User: How can a nanobody grip a site where greasy side chains lie among polar amides that are costly to strip of water? The target is Ena/VASP-like protein.

Target sequence: MLTHTLFLLLSVSSEQSICQARASVMVYDDASKKWVPIKPGQQGFSRINIYHNTANNTFRVVGVKLQDQQVVINYSIVKGLKYNQATPTFHQWRDARQVYGLNFASKEEATTFSNAMLFALNVLKKWGDGSF

Starting nanobody: EVQLVESGGGLVQAGGSLRLSCAASGFLFSDFVMTWYRQAPGKEREWVAAILAGGKTLYADSVKGRFTISRDNSKNTVYLQMNSLKPEDTAVYYCNVITLGSGGQTQEYWGQGTQVTVSS

Here is the predicted structure of the unmutated complex.
């Protein structure tokens, strides 16, 4: 049902996927000092896409669990997001509210995703704020 | 050290074509997105085209159908074929890459730019 609804939204929008990668989606729980699955009790890999809306140059990260096709993340990429490669296969980013982590199935998939994320962040960046 | 060197700019009549090149060194070229930006006098820099590591290409709406980005990983070079040029394409064109360095920090690099002037 959610997968069907997401498909219909993509069919009527200017969004296109700019990468696909398999990863487990994690969030950092500051209380326990541990990485935990973003959905409690939902471990395992999701197919992660970054969608580019070409009409307004916005981007979002959408993860769909491979086993049951449930959406586990639908994250609008914000200007100023801090992206970090913690290991070759574990990348993370944070905004003002939360720290997100992706445990990728392979180094190749991690590189594919990070390249697309870095492109998205660069498109969102204003020249005036980063002038040399 | 990372270096990006653009070339191929010049003066061209409206409706003409130019091919820009960006020679890259100092990083594992095939792993990273290569991007073209442009900046006209008195205007903010704007994104033009990008080519992802896997070869997928993306274009700003203003150049779609007229410009083609490509890469040759054996020569560490990215190209921008610009056709049907218009006076509003007049700008300095910049090649760009963002890399992930040791420790996972992003580092951004720009070339010095190449001037494209389209006369009416």
């Amino acid at each position: 049902m959610l997968t069907h609804t997401l498909f219909l939204l993509l069919s009527v929008s200017s969004e296109q996927s700019i990468c696909q990668a398999r990863a487990s989606v994690m969030v950092y729980d500051d209380a326990s000092k541990k990485w935990v699955p973003i959905k409690p009790g939902q471990q395992g890999f999701s197919r992660i896409n970054i969608y580019h809306n070409t009409a307004n140059n916005t981007f979002r990260v959408v993860g769909v669990k491979l086993q049951d096709q449930q959406v586990v993340i639908n994250y609008s990429i914000v200007k100023g997001l801090k992206y970090n490669q913690a290991t070759p296969t574990f990348h993370q980013w944070r905004d003002a509210r939360q720290v997100y982590g992706l445990n990728f199935a392979s180094k190749e998939e991690a590189t594919t995703f990070s390249n697309a994320m870095l492109f998205a962040l660069n498109v969102l960046k204003k020249w005036g704020d980063g002038s040399f | 050290e990372v270096q990006l060197v653009e070339s191929g700019g010049g003066l061209v009549q409206a409706g003409g074509s130019l091919r820009l090149s960006c020679a890259a060194s100092g990083f594992l070229f095939s792993d990273f997105v290569m991007t073209w930006y442009r900046q006209a006098p008195g205007k903010e820099r704007e994104w033009v085209a990008a080519i992802l590591a896997g070869g997928k290409t993306l274009y700003a709406d203003s150049v779609k159908g007229r410009f083609t980005i490509s890469r040759d990983n054996s020569k560490n070079t990215v190209y921008l074929q610009m056709n049907s040029l218009k006076p509003e394409d007049t700008a300095v064109y910049y090649c760009n890459v963002i890399t992930l360095g040791s420790g996972g920090q992003t580092q951004e690099y720009w070339g010095q730019g190449t001037q494209v002037t389209v006369s009416s």

Advisor: It has to cover the nonpolar surface while giving buried amides hydrogen-bond partners. Here a target helix presents Leu118 and Phe119 between Asn115 and Asn122. Numbering is sequential along each chain, not by an antibody scheme. All structures and binding effects here are computed, not measured.

User: What does the first round, Leu100 to Gln, do?

Advisor: Leu100 in CDR3 rests against target Gln85. With Gln, predicted binding is weaker, so the start remains the working design. No reliable pose emerges to show why.

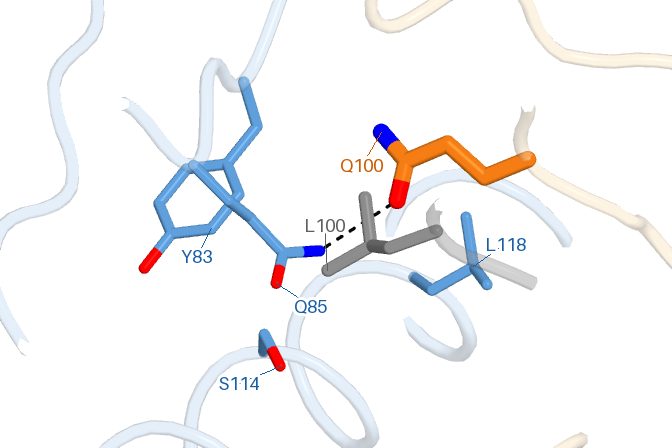
Leu100 to Gln, with the old side chain gray, the new one orange, and target Tyr83, Gln85 and Leu118 blue. These views use one predicted model apiece and draw its polar contacts as dashes; the discussion ignores those that don't recur across predictions.

User: And Phe32 to His?

Advisor: Phe32 in CDR1 only grazes target Asn115. The mutation scores below the working design and is dropped. The variant cannot be placed confidently, and so faint a contact explains little.

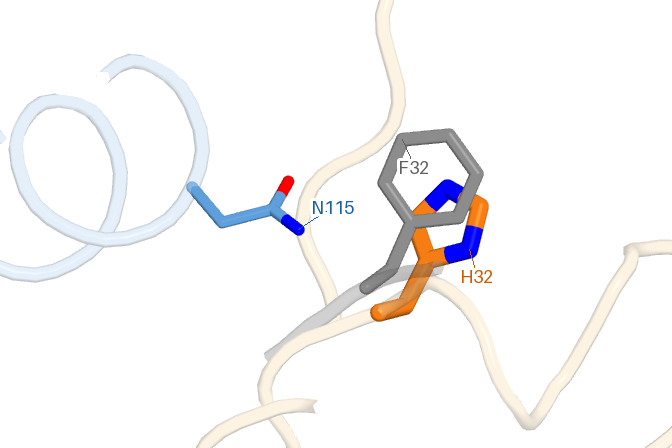
Phe32 to His beside target Asn115.

User: What about Gly104 to Ala, Gln105 to Arg and Thr106 to Ser?

Advisor: In CDR3, Gly104 shares a backbone hydrogen bond with target Gln85, Gln105 brushes target Asn84, and Thr106 skims target Tyr83 and Leu118. The set is predicted to diminish binding and is discarded. Its pose is uncertain, and no single mutation can be blamed.

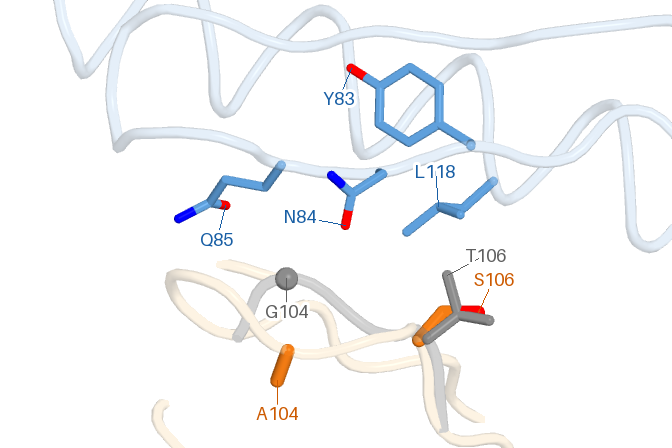
Gly104 to Ala and Thr106 to Ser, overlaid on the earlier pose near target Tyr83, Gln85 and Leu118.

User: Phe32 to Tyr, Lys56 to Asn and Gly103 to Tyr?

Advisor: Lys56 in CDR2 lies against target Ile18, while Phe32 and Gly103 just reach target Asn115 and Asn84, respectively. Predicted binding is weaker, with no dependable pose, and none is kept. Shorter Asn may lose the packing that lysine's carbon chain supplies.

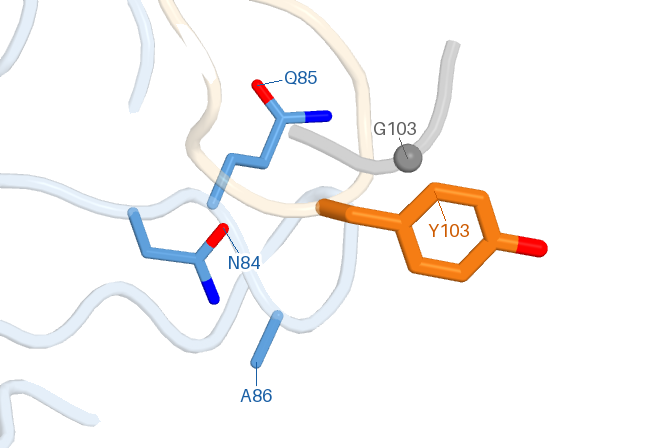
Gly103 to Tyr, overlaid on the earlier pose near target Asn84, Gln85 and Ala86.

User: How does Glu108 to Asn fare?

Advisor: Glu108 in CDR3 forms a salt bridge with target Lys125. Predicted binding is far stronger, and Asn108 joins the working design. It hydrogen-bonds to target Asn122 and lies against Trp127, although binder Tyr37 and Trp110 lose some packing. A short, neutral amide probably suits this spot because it is cheaper to bury than a charge.

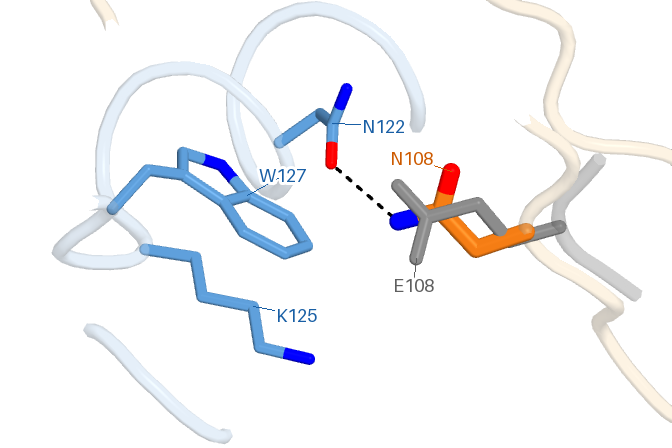
Glu108 to Asn among target Asn122, Lys125 and Trp127.

User: Leu52 to Lys, Ile98 to Tyr and Gly101 to Gln?

Advisor: Ile98 in CDR3 sits on target Leu118 and Asn122, while Leu52 in CDR2 grazes target Ile18 and Gly101 grazes target Gln85. The trio scores far below the working design and is dropped. No trustworthy pose results, though a tyrosine ring might crowd the helix.

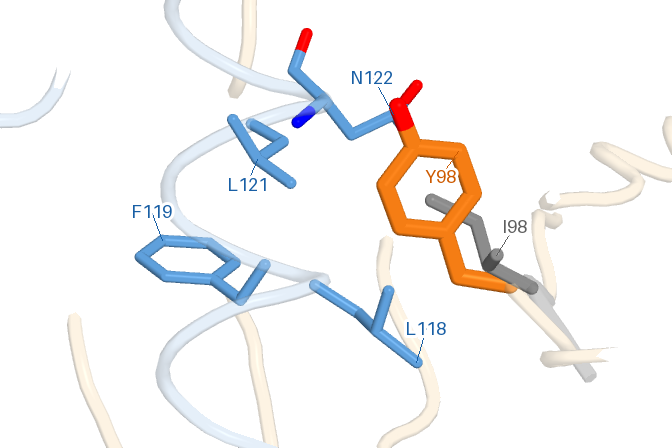
Ile98 to Tyr, overlaid on the earlier pose near target Leu118, Phe119 and Asn122.

User: What about Gly103 to Leu?

Advisor: Gly103 in CDR3 hardly meets target Asn84. The mutation is predicted to be harmless but no help, so Gly stays. Leu only brushes target Gln85, suggesting it has little to grip. Binder Gly104 gains a backbone hydrogen bond to that residue and Trp110 meets target Phe132, without net benefit.

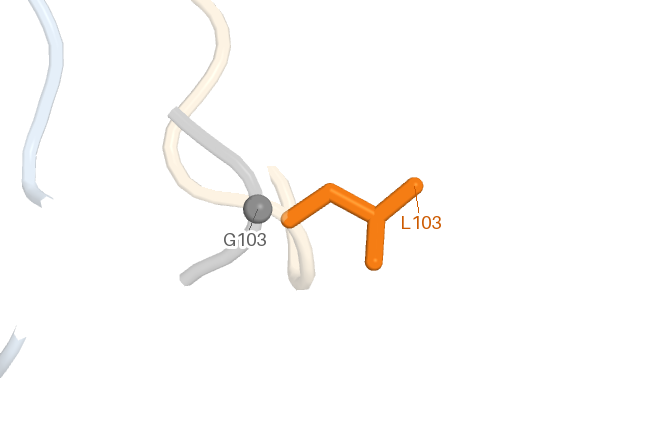
Gly103 to Leu, with no target residue close enough to draw.

User: And Val33 to Tyr?

Advisor: Val33 in CDR1 contacts target Asn115 and Phe119. The modelled interface deteriorates sharply, so Val stays. Tyr reaches target Leu118 and hydrogen-bonds to Asn115 and Asn122, but the pose shifts. Framework Trp47 loses target His52 and Val123, and framework Arg45 loses target Trp127. The large ring apparently gains local contacts by displacing the rest of the binder.

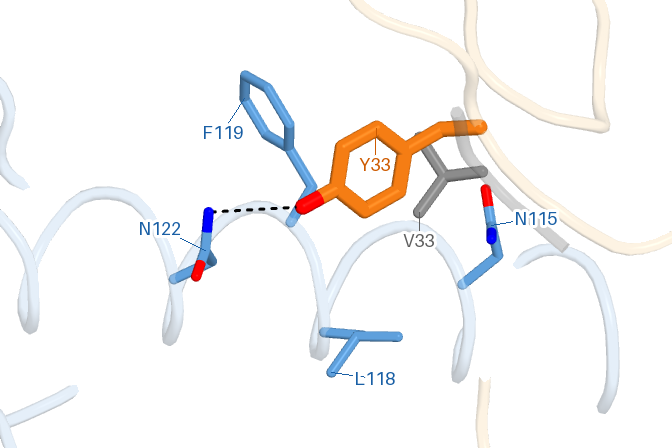
Val33 to Tyr against target Asn115, Leu118, Phe119 and Asn122.

User: Val33 to Leu together with Ile98 to Val?

Advisor: Both face the target helix, Val33 at Asn115 and Phe119, Ile98 at Leu118 and Asn122. The pair is predicted to boost binding greatly and is carried forward. Leu33 adds target Leu118 and a backbone hydrogen bond to Asn115, while Val98 keeps its position's contacts. Binder Ala53 and Gly104 gain backbone hydrogen bonds to target Asn115 and Tyr83, respectively. Growing one side chain while trimming another may seat the helix better, but their contributions cannot be separated.

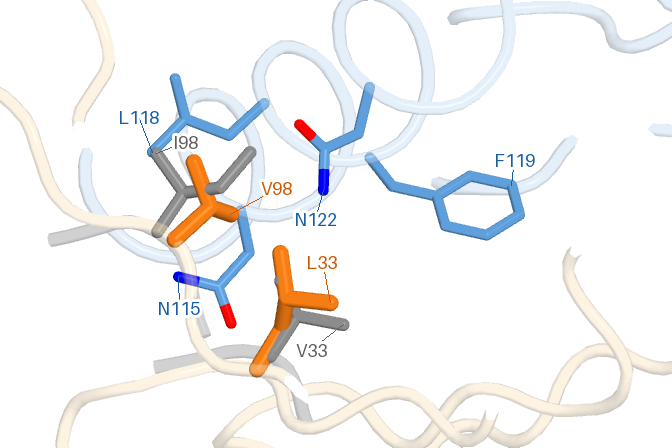
Val33 to Leu and Ile98 to Val against target Asn115, Leu118, Phe119 and Asn122.

User: Phe32 to Tyr, Thr35 to Val and Leu52 to Met?

Advisor: Phe32 skims target Asn115, Leu52 now leans on it, and Thr35 in CDR1 has no steady partner. Predicted binding is much weaker, and the set is discarded. Val35 reaches target Phe119 and Tyr32 stays peripheral, but Met52 only grazes target Ile18 and binder Gly104 loses its bond to target Tyr83. Those losses may outweigh the new packing.

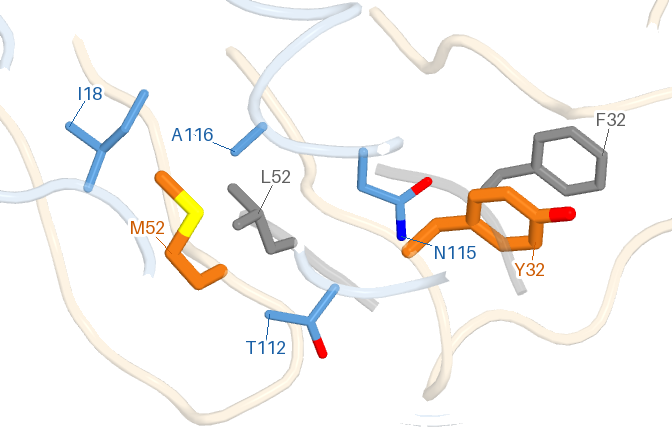
Leu52 to Met and Phe32 to Tyr near target Ile18, Asn115 and Ala116.

User: Phe32 to Lys, Leu100 to Gln and Gln105 to Arg?

Advisor: Phe32 still skims target Asn115, Leu100 now lies against target Tyr83, Gln85 and Leu118, and Gln105 against target Lys82. The modelled interface improves, and all three enter the working design. Gln100 hydrogen-bonds to target Gln85 and the Tyr83 backbone while still touching Leu118. Lys32 makes little contact and Arg105 none that lasts. Framework Glu44 gains a salt bridge to target Lys126, though the Ala53 and Gly104 bonds disappear. Gln100 alone was unfavorable in round one, so any benefit from it probably depends on the surrounding mutations.

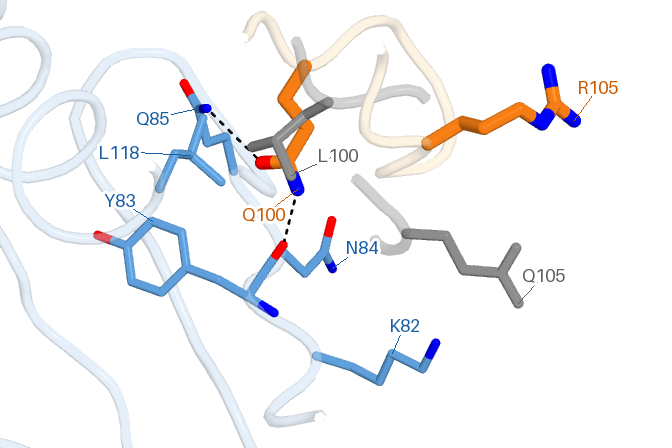
Leu100 to Gln and Gln105 to Arg near target Lys82, Tyr83, Gln85 and Leu118.

User: What of Leu33 to His with Gly104 to Gln?

Advisor: Leu33 covers target Asn115 and Phe119, and Gly104 lightly touches target Tyr83. The pair is predicted to be very harmful and is dropped. Gln104 bonds to the target Gln85 backbone, but His33 keeps only Phe119, and binder Asn108 loses target Trp127. A polar ring may be a poor substitute for leucine on this greasy patch.

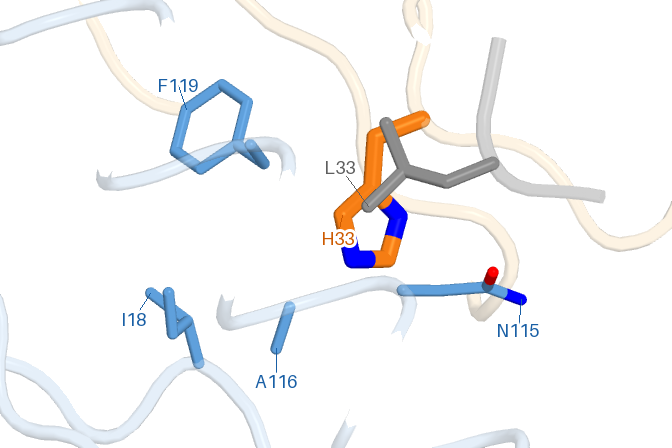
Leu33 to His near target Asn115, Ala116 and Phe119.

User: And Leu52 to Tyr?

Advisor: Leu52 now brushes target Ile18 and Cys19. Tyr scores far below it and is not kept. The ring contacts target Ile18 and Ala116, with a hydrogen bond to the Ile18 backbone, yet the binder shifts. Gln100 loses both hydrogen bonds and Val98 leaves target Asn122, suggesting that bulk here pulls CDR3 out of place.

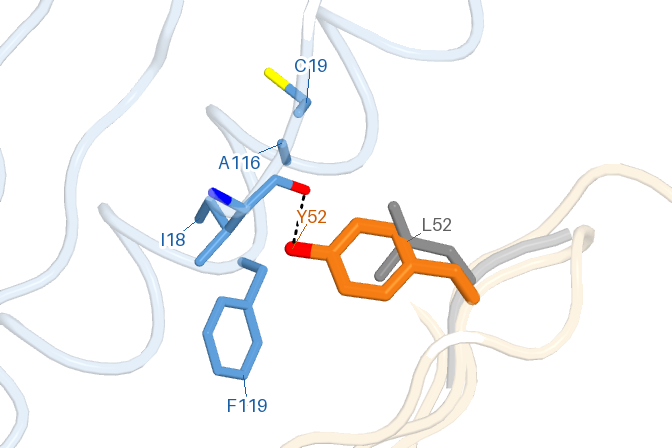
Leu52 to Tyr near target Ile18, Cys19, Ala116 and Phe119.

User: How about Asn96 to Tyr?

Advisor: Asn96 in CDR3 just reaches target Asn122. Predicted binding falls steeply, so Asn stays. No convincing pose emerges, perhaps because there is no room for a ring.

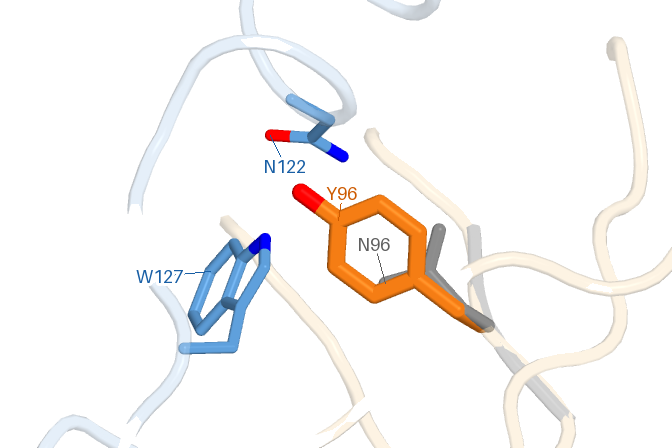
Asn96 to Tyr, overlaid on the earlier pose near target Asn122 and Trp127.

User: Leu33 to Ile with Leu58 to Phe?

Advisor: Leu33 rests on target Asn115 and Phe119, and Leu58 in CDR2 spans target Ile18 and Phe119. The modelled interface deteriorates greatly, so both leucines stay. Ile33 trades Asn115 for target Ala116, Phe58 leaves Phe119 to lie along target Gln16 through Ile18, and binder Gln100 loses its bond to target Tyr83. Shape seems to matter beyond greasiness, though either mutation could be responsible.

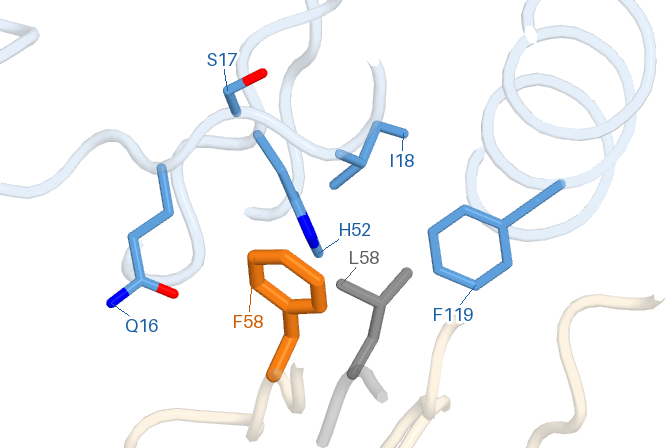
Leu58 to Phe near target Gln16, Ser17, Ile18 and Phe119.

User: Which design comes out best?

Advisor: The one from round eleven, with predicted binding far stronger than the start and a confidently modelled interface. It carries Lys32, Leu33, Val98, Gln100, Arg105 and Asn108.

Final sequence: EVQLVESGGGLVQAGGSLRLSCAASGFLFSDKLMTWYRQAPGKEREWVAAILAGGKTLYADSVKGRFTISRDNSKNTVYLQMNSLKPEDTAVYYCNVVTQGSGGRTQNYWGQGTQVTVSS

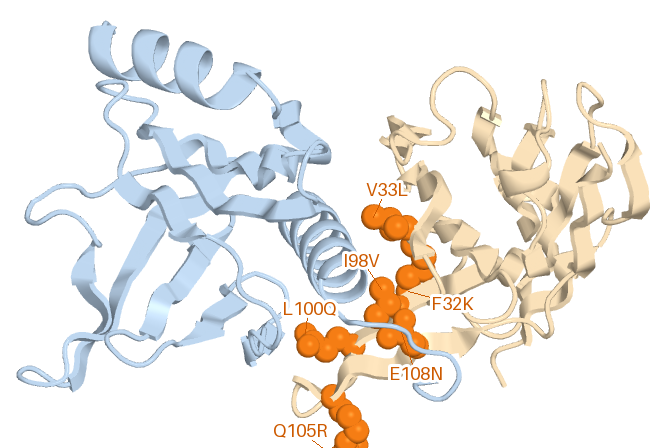
The final complex, with the target pale blue, the binder pale orange and the mutated side chains as orange spheres.

User: So what does this target want from a binder?

Advisor: The predictions favor moderately sized aliphatic side chains over target Leu118 and Phe119, supplied by binder Leu33, Leu58 and Val98. Framework Trp47 also covers Phe119, and Trp110 covers target Trp127 and Phe132. Beside this core they favor neutral amides: most clearly Asn108 facing target Asn122 and Trp127, and, in this background, Gln100 facing target Tyr83 and Gln85.

They disfavor tyrosine at binder positions 33, 52 and 96. At 33 and 52 the ring adds contacts but shifts the pose, so judge a mutation by what the whole modelled interface keeps.